Antibody Fv variants against an Azospirillum nucleotidyltransferase domain-containing protein

The target is a nucleotidyltransferase domain-containing protein from Azospirillum: MMNEVRLRALDTVKRTVFDRLAGHPARVYLFGSRARGDAGQRSGIDVAIEPPEPRQPGLIALIDEDLEESTVPYFVDVVDLSTAGSKLRDAVKRESVEWHPPKAPEDPRPVSRA

The starting Fv, numbered sequentially along each chain: VH: QVQLQESGPGLVKPSETLSLTCTVSGFSISTSLWHWVRQAPGKGLEWLGVIFGEEFTYYNTPFTSRLTISVDTSKNQFSLKLSSVTAADTAVYYCARGGRTSPEHWGQGTLVTVSS VL: EIVLTQSPDFQSVTPKEKVTITCRASQSISKRLHWYQQKPDQSPKLLIKHASKLVSGIPSRFSGSGSGTDFTLTINSLEAEDAATYYCQQSYTDDLTFGQGTKLEIK

Backbone model:
Amino acid sequence: MMNEVRLRALDTVKRTVFDRLAGHPARVYLFGSRARGDAGQRSGIDVAIEPPEPRQPGLIALIDEDLEESTVPYFVDVVDLSTAGSKLRDAVKRESVEWHPPKAPEDPRPVSRA
Amino acid sequence: QVQLQESGPGLVKPSETLSLTCTVSGFSISTSLWHWVRQAPGKGLEWLGVIFGEEFTYYNTPFTSRLTISVDTSKNQFSLKLSSVTAADTAVYYCARGGRTSPEHWGQGTLVTVSS
Amino acid sequence: EIVLTQSPDFQSVTPKEKVTITCRASQSISKRLHWYQQKPDQSPKLLIKHASKLVSGIPSRFSGSGSGTDFTLTINSLEAEDAATYYCQQSYTDDLTFGQGTKLEIK
Repeated sequence: MMNEVRLRALDTVKRTVFDRLAGHPARVYLFGSRARGDAGQRSGIDVAIEPPEPRQPGLIALIDEDLEESTVPYFVDVVDLSTAGSKLRDAVKRESVEWHPPKAPEDPRPVSRA
Repeated sequence: QVQLQESGPGLVKPSETLSLTCTVSGFSISTSLWHWVRQAPGKGLEWLGVIFGEEFTYYNTPFTSRLTISVDTSKNQFSLKLSSVTAADTAVYYCARGGRTSPEHWGQGTLVTVSS
Repeated sequence: EIVLTQSPDFQSVTPKEKVTITCRASQSISKRLHWYQQKPDQSPKLLIKHASKLVSGIPSRFSGSGSGTDFTLTINSLEAEDAATYYCQQSYTDDLTFGQGTKLEIK
């Protein structure tokens, strides 16, 4: 059973990744120990991305930087599946959980109701 | 703009507990990661640990038995306690805001001397 | 434990010269290496993240390069205000560690 901090961290990673990817047809996967459910107390978060076609130079690096600037307390490793070897690609397909864009959070600015 | 200010006793006796507080203004403490880093006089920087909220802490391995980092959300403060101090713990102590990988916005630092 | 070894420990430099500081990691750390400047009696200031990304507000005369084990901070046209101690810091492991520092003095 995942604790609240781990659930919020995963949600933050997902939102951060998809915010950068907005409008682009990319596939995003959680893999590694957190996808298997055997993550330790200090386990990082492993994310694999099949980036959109055509390629956008630097997109994966920007995602990595957005995650570094986030409030996520775990290290996040972002893997570009388009450049990964077949063993890594196969491992991700076997043990991953595919992520889909989250619903937008409620706007923190006041919303007119009248 | 975030501002951080360390405070606490400047002198601590050996074997006692060093206790410092970082007061944060311009930013809500509950929405960021907070670091402690120290620097012995004339020496380099040493990272101590990080806290996020009340639920996540990570302490640099040599300090895991002596270090506690905690948050007081009502005062917008986070704190450092280092037990069983020796002269080797004499340093300028900095609090900082940043992501998990790099302390970025630093306080001014406060010198703590461990001496009998 | 990842050890970061900087070179040189100390360097006396002339304004307008190009200055290079190196940081060697005891194992590959990819690009998870950051550079800080610390002037006397001041707190550290982050200059470069991820080996080569210049932090907003830092002068463009600063640049960084490297990946794996060997990293370089370059100051292309040194100014007097750049006299400081420079530290590299790795974030490849959970325990963040700093290099021992490189002190630059003018003249």

All structures and binding effects described here are computed predictions, with no laboratory measurement behind them.

Round 1 makes heavy-chain p.Tyr58His in CDR-H2. The starting design has no reliable pose, so its contacts are unknown. Put simply, the substitution is predicted to weaken binding. The variant cannot be placed either, leaving the cost of the smaller, more polar ring unexplained.

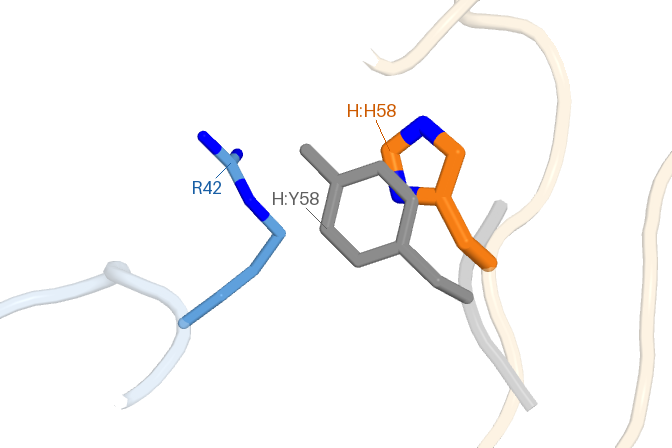
Heavy-chain p.Tyr58His with target Arg42, showing the old side chain in gray, the new in orange and the target in blue. Only one of the repeated predictions is pictured each time, with dashes for its possible hydrogen bonds; the text follows the consensus of the predictions, so the two can differ.

Round 2 tries light-chain p.Lys49Tyr + p.Asp94Ile, removing a charge from both the framework and CDR-L3. Judged against the current lead, still the starting design, the pair lowers predicted binding. No dependable pose emerges to show why.

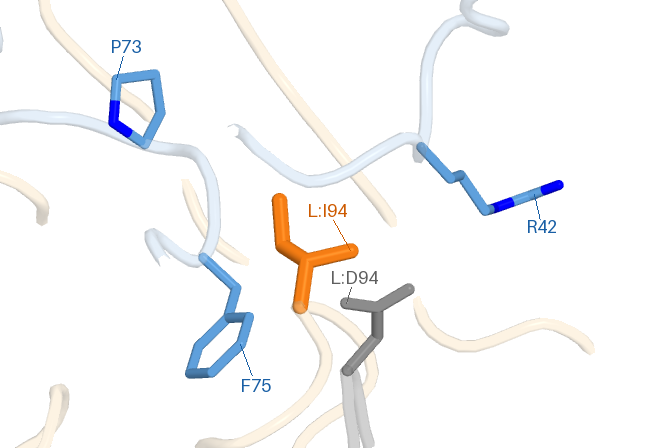
Light-chain p.Asp94Ile with target Arg42, Pro73 and Phe75.

Round 3 combines heavy-chain p.Glu55Val + light-chain p.Arg32Leu, making charged positions in CDR-H2 and CDR-L1 hydrophobic. This seems to hurt modelled binding. The pose stays uncertain, and the two effects cannot be separated.

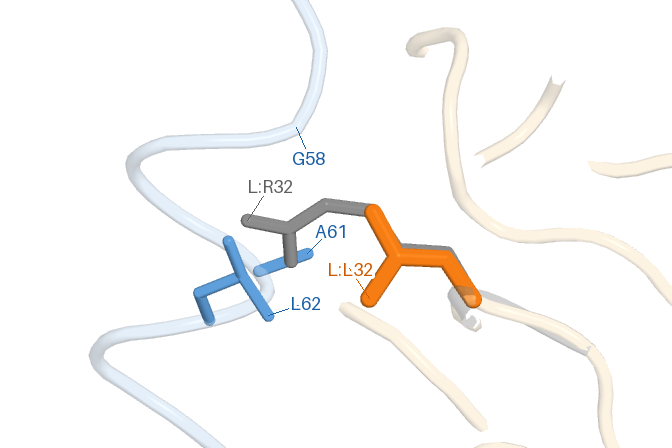
Light-chain p.Arg32Leu with target Gly58, Ala61 and Leu62, the old binder overlaid on the new pose.

Round 4 puts heavy-chain p.Ser32Asn + p.Leu33His into CDR-H1. The Fv is expected to stick less tightly. Losing a hydrophobic leucine may matter, but there are no trustworthy contacts to check.

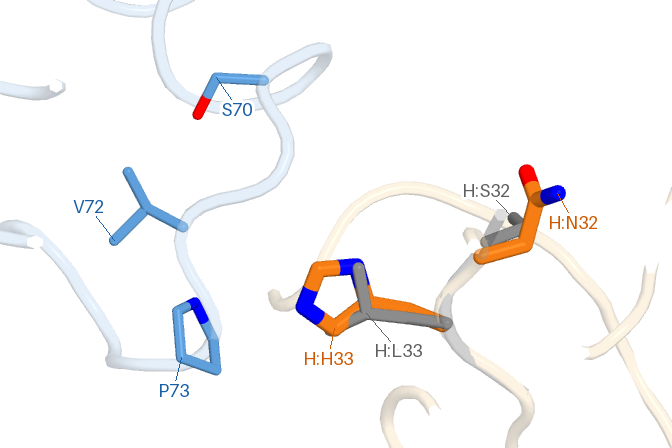
Heavy-chain p.Ser32Asn + p.Leu33His with target Ser70, Val72 and Pro73, the old binder overlaid on the new pose.

Round 5 pairs heavy-chain p.Leu33Met + light-chain p.Asp94Lys, keeping one position hydrophobic and reversing the other's charge. Against the current lead, predicted binding is about the same. The pose remains unresolved, and the starting design stays.

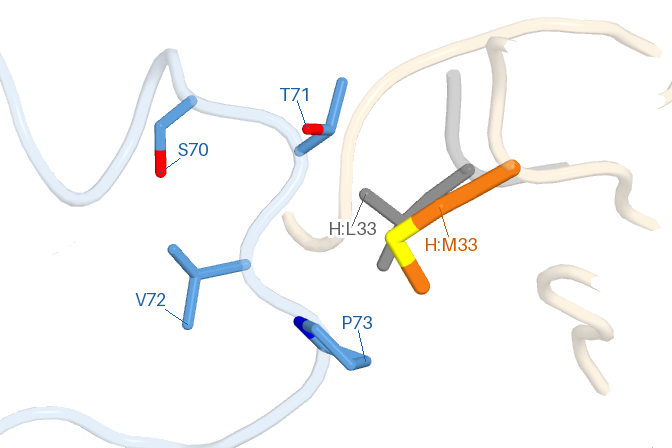
Heavy-chain p.Leu33Met with target Ser70 through Pro73.

Round 6 tests light-chain p.Lys49Asn + p.Asp94Ile. The pair appears to harm computed binding, again without a settled pose. As in round 2, the cause could be the missing lysine, the new isoleucine or both.

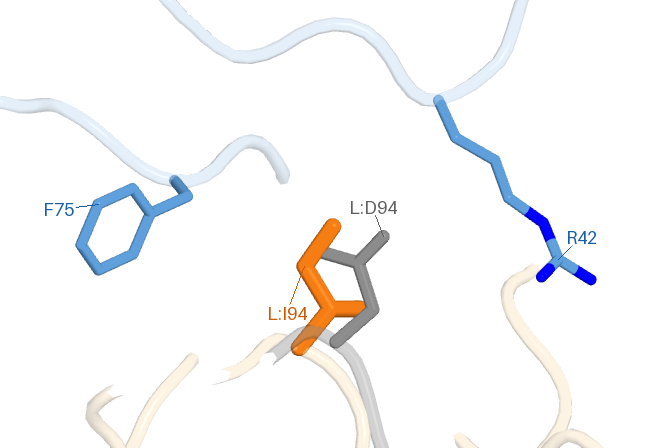
Light-chain p.Asp94Ile with target Arg42 and Phe75.

Round 7 removes a small CDR-L3 side chain of unknown contacts with light-chain p.Ser91Gly. The variant is predicted to stick more tightly and becomes the current lead. It adopts a credible pose, with the glycine grazing target Phe75. So slight a contact suggests that the benefit comes from extra room or backbone freedom.

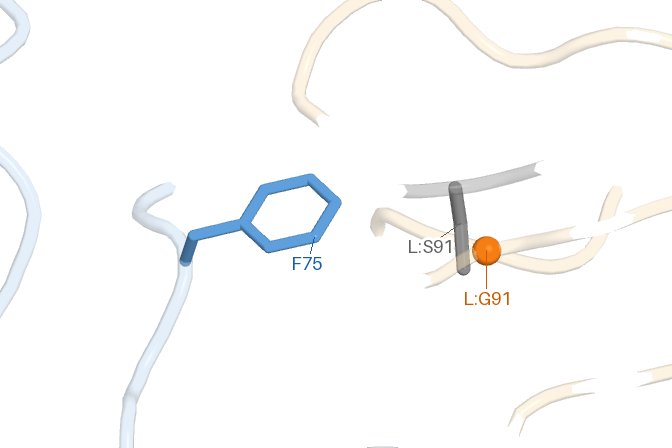
Light-chain p.Ser91Gly with target Phe75.

Round 8 makes light-chain p.Lys53Tyr in CDR-L2, where the lysine lightly contacts target Glu65. Compared with the current lead, predicted binding is greatly diminished. The defined pose is lost, plausibly because a bulky neutral ring suits this acidic helix less than a flexible positive side chain does.

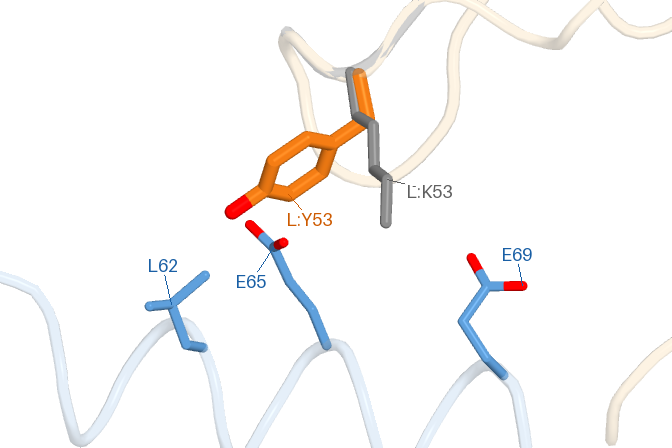
Light-chain p.Lys53Tyr overlaid on the earlier pose, with target Leu62, Glu65 and Glu69.

Round 9 tries light-chain p.Leu96Tyr, at a CDR-L3 leucine with no consistent target contact. This seems to hurt modelled binding badly, and the Fv can no longer be placed reliably. Contacts do not explain it, though the larger ring might disturb the loop or chain pairing.

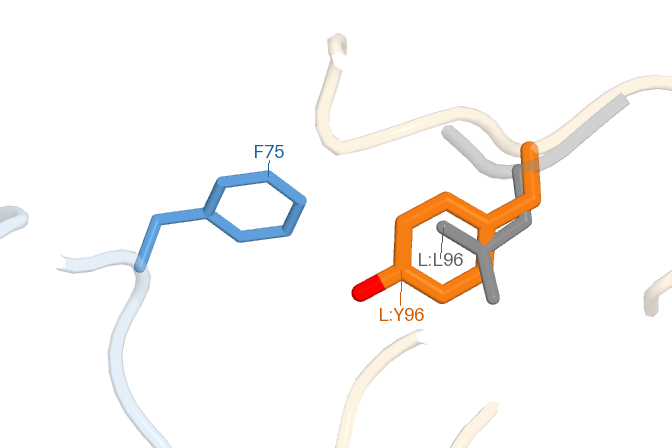
Light-chain p.Leu96Tyr overlaid on the earlier pose, with target Phe75.

Round 10 combines heavy-chain p.Ser102His + light-chain p.Arg32Lys. The CDR-H3 serine has no lasting contact, while the arginine forms salt bridges with target Asp64 and Glu68 and hydrogen bonds to the target Val76 backbone. Binding is predicted to tighten, and both substitutions are carried forward. The histidine hydrogen bonds to target Glu69. The lysine gives up the backbone bond, keeps both salt bridges and rests against target Glu68, as heavy-chain Thr101 now does too. Fuller engagement of the acidic helix probably helps, though neither substitution can be credited alone.

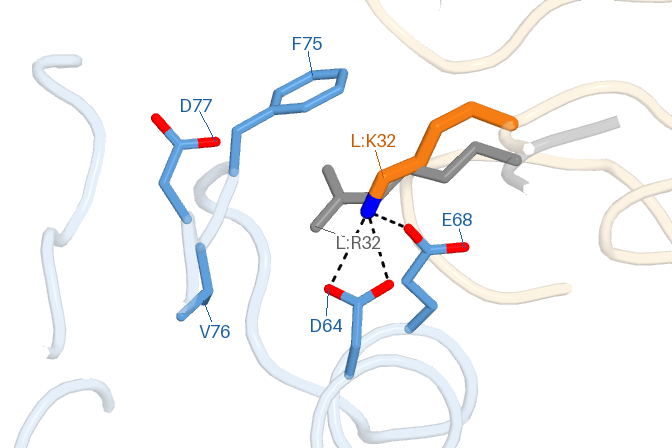
Light-chain p.Arg32Lys with target Asp64, Glu68, Phe75, Val76 and Asp77.

Round 11 tests heavy-chain p.His102Arg + light-chain p.Gly91Ser, replacing the histidine bonded to target Glu69 and the glycine beside target Phe75. Relative to the current lead, computed binding hardly changes, and the pair is not kept. The arginine forms salt bridges with target Glu68 and Glu69, and the serine brushes target Glu68 and Phe75. Better charge pairing may offset the return of the serine.

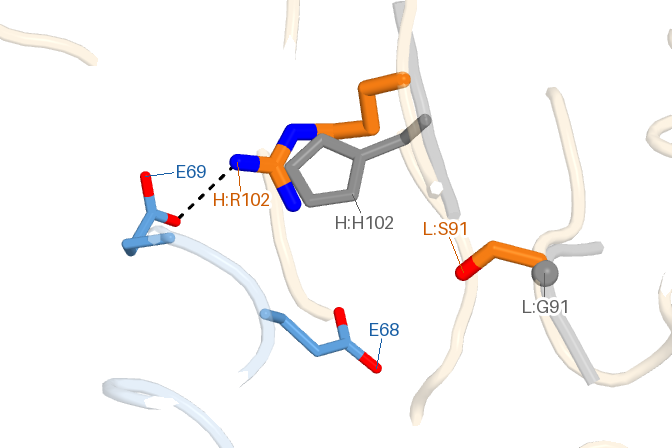
Heavy-chain p.His102Arg + light-chain p.Gly91Ser with target Glu68 and Glu69.

Round 12 makes light-chain p.Tyr92Phe, at a CDR-L3 tyrosine that just reaches target Phe75. It seems not to matter for predicted binding and is set aside. Phenylalanine makes the same faint contact, suggesting the hydroxyl contributes little.

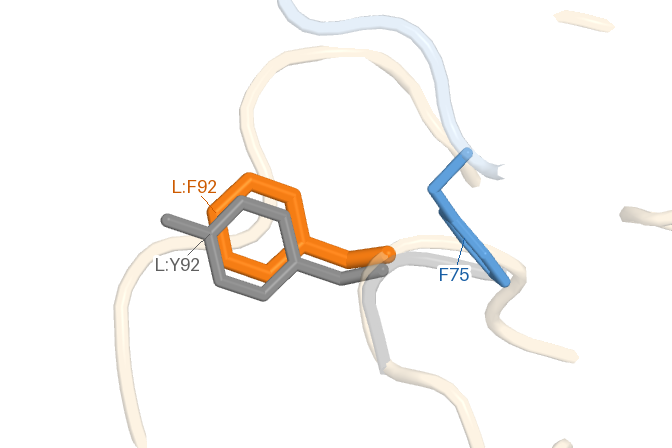
Light-chain p.Tyr92Phe with target Phe75.

Round 13 pairs heavy-chain p.Thr101Ile + light-chain p.Thr93Leu. The heavy-chain threonine lies against target Glu68 and Phe75 and hydrogen bonds to that glutamate, while the light-chain one only skims target Phe75. The Fv is expected to stick far less tightly. Both replacements keep those nonpolar contacts, but the hydrogen bond disappears, as does the packing of light-chain Lys53 against target Glu65. Covering a carboxylate without offering a polar partner may be costly, though the bulkier leucine could also contribute.

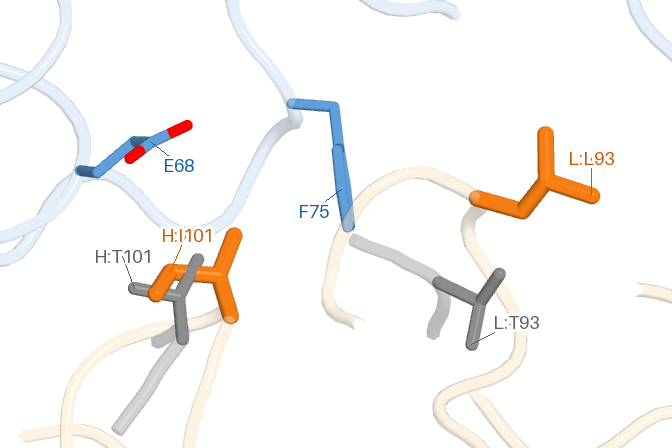
Heavy-chain p.Thr101Ile + light-chain p.Thr93Leu with target Glu68 and Phe75.

Round 14 makes light-chain p.Asp94Glu, lengthening a side chain that sits against target Phe75. Judged against the current lead, it improves predicted binding and is adopted. Glutamate meets the same ring, and its extra methylene may fit better, but the contacts give no clear explanation. Light-chain Lys53 again loses its packing with target Glu65, so that loss alone is unlikely to explain round 13.

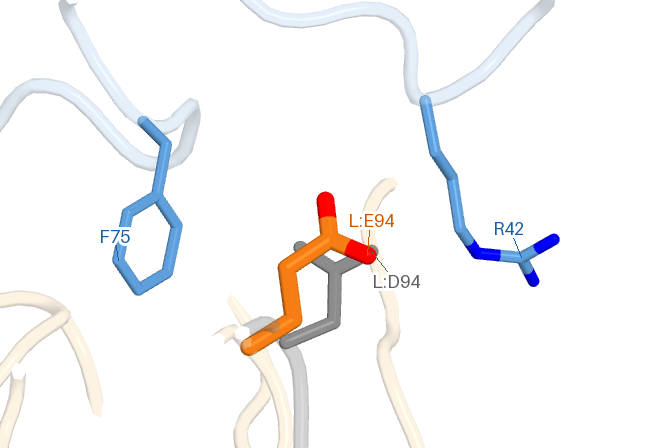
Light-chain p.Asp94Glu with target Arg42 and Phe75.

Round 15 tries heavy-chain p.Leu33Thr, where the leucine nestles against target Thr71 and Pro73. This appears to damage modelled binding severely. No reliable pose survives, probably because the shorter, polar threonine cannot supply the same hydrophobic contact. That reading fits the histidine and methionine results of rounds 4 and 5, although neither was tested alone.

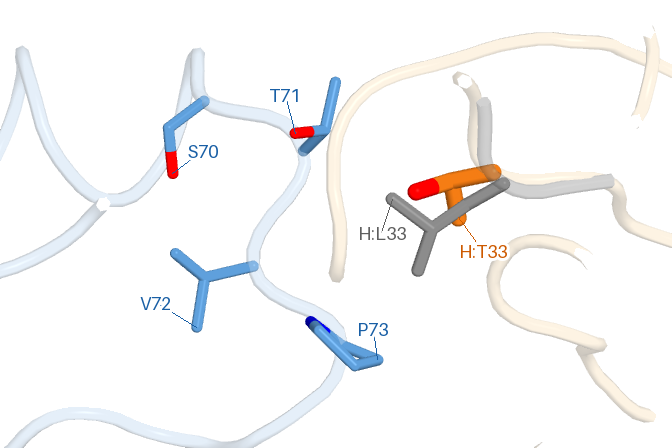
Heavy-chain p.Leu33Thr overlaid on the earlier pose, with target Ser70 through Pro73.

Round 16 tests heavy-chain p.Glu55Val by itself, at a glutamate lying against target Met1 and Met2. The Fv is predicted to stick much as before, so the current lead stays. Valine touches both methionines too, suggesting that the charge is dispensable. This points toward light-chain p.Arg32Leu as the liability in round 3, although the background differs.

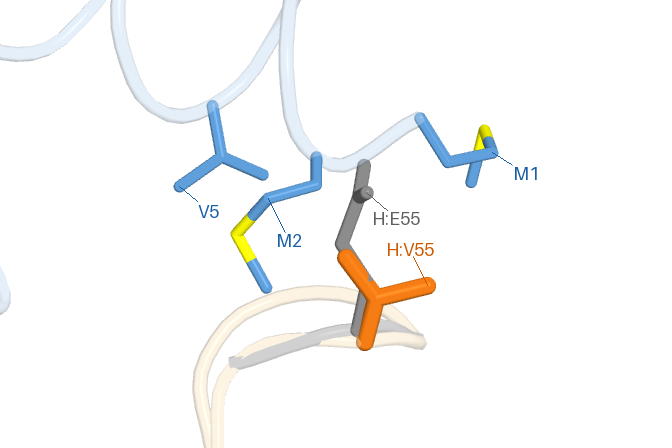
Heavy-chain p.Glu55Val with target Met1, Met2 and Val5.

Round 17 makes heavy-chain p.Phe56Met in CDR-H2, where the ring packs against target Pro73 and Tyr74. Compared with the current lead, computed binding is diminished. Methionine reaches both residues and heavy-chain Tyr58 gains a hydrogen bond to the target Pro73 backbone, but heavy-chain His102 loses its bond to target Glu69. A flat aromatic face likely suits the two target rings better than a flexible chain.

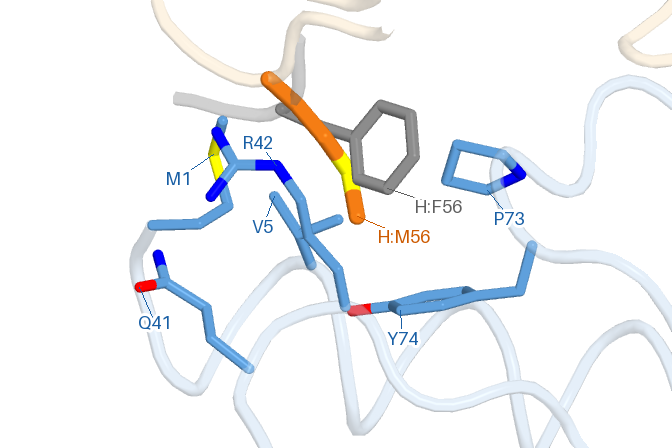
Heavy-chain p.Phe56Met with target residues including Arg42, Pro73 and Tyr74.

Round 18 replaces the same ring with heavy-chain p.Phe56Val. This also seems to hurt predicted binding, and phenylalanine stays. Valine reaches target Pro73 but not Tyr74. Heavy-chain Tyr58 again gains its backbone hydrogen bond, apparently too little to make up for the ring.

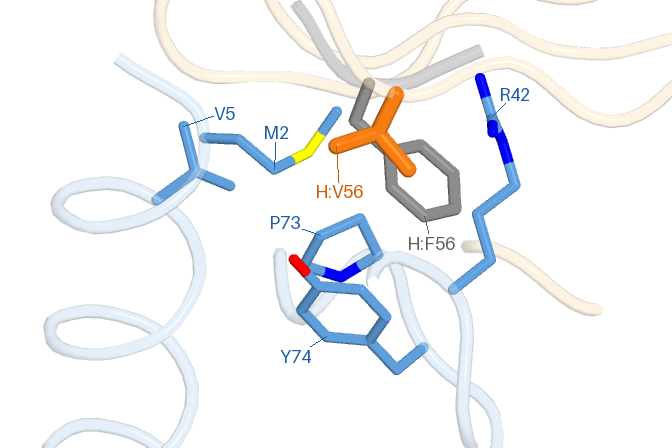
Heavy-chain p.Phe56Val with target residues including Arg42, Pro73 and Tyr74.

The best design comes from round 14, carries heavy-chain p.Ser102His with light-chain p.Arg32Lys + p.Ser91Gly + p.Asp94Glu, and is predicted to bind far better than the start, with a confidently modelled interface: VH: QVQLQESGPGLVKPSETLSLTCTVSGFSISTSLWHWVRQAPGKGLEWLGVIFGEEFTYYNTPFTSRLTISVDTSKNQFSLKLSSVTAADTAVYYCARGGRTHPEHWGQGTLVTVSS VL: EIVLTQSPDFQSVTPKEKVTITCRASQSISKKLHWYQQKPDQSPKLLIKHASKLVSGIPSRFSGSGSGTDFTLTINSLEAEDAATYYCQQGYTEDLTFGQGTKLEIK

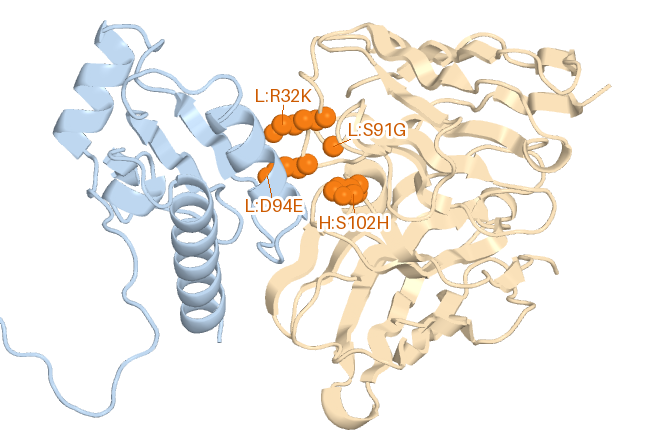
The final complex, with the target in pale blue, the binder in pale orange and side chains that differ from the start as orange spheres.

The predictions favor positive charges and hydrogen-bond donors along the target's acidic helix. Light-chain Lys32 pairs with target Asp64 and Glu68, light-chain Lys53 with target Glu65, and light-chain Lys49 with target Glu69, while light-chain His50 and heavy-chain His102 add hydrogen bonds. A small polar threonine appears to suit heavy-chain position 101, beside target Glu68.

On the target loop from Thr71 to Phe75, they favor substantial hydrophobic side chains: heavy-chain Leu33, Phe52 and Phe56 surround target Pro73. Heavy-chain Arg100 and light-chain Glu94 lie against target Phe75, with glycine preferred nearby at light-chain position 91, and the backbone of heavy-chain Thr57 hydrogen bonds to target Arg42. Valine at heavy-chain position 55 and phenylalanine at light-chain position 92 are tolerated. The predictions argue against a polar residue at heavy-chain position 33, losing the ring of heavy-chain Phe56, tyrosine at light-chain position 53 or 96, and making heavy-chain Thr101 and light-chain Thr93 hydrophobic together.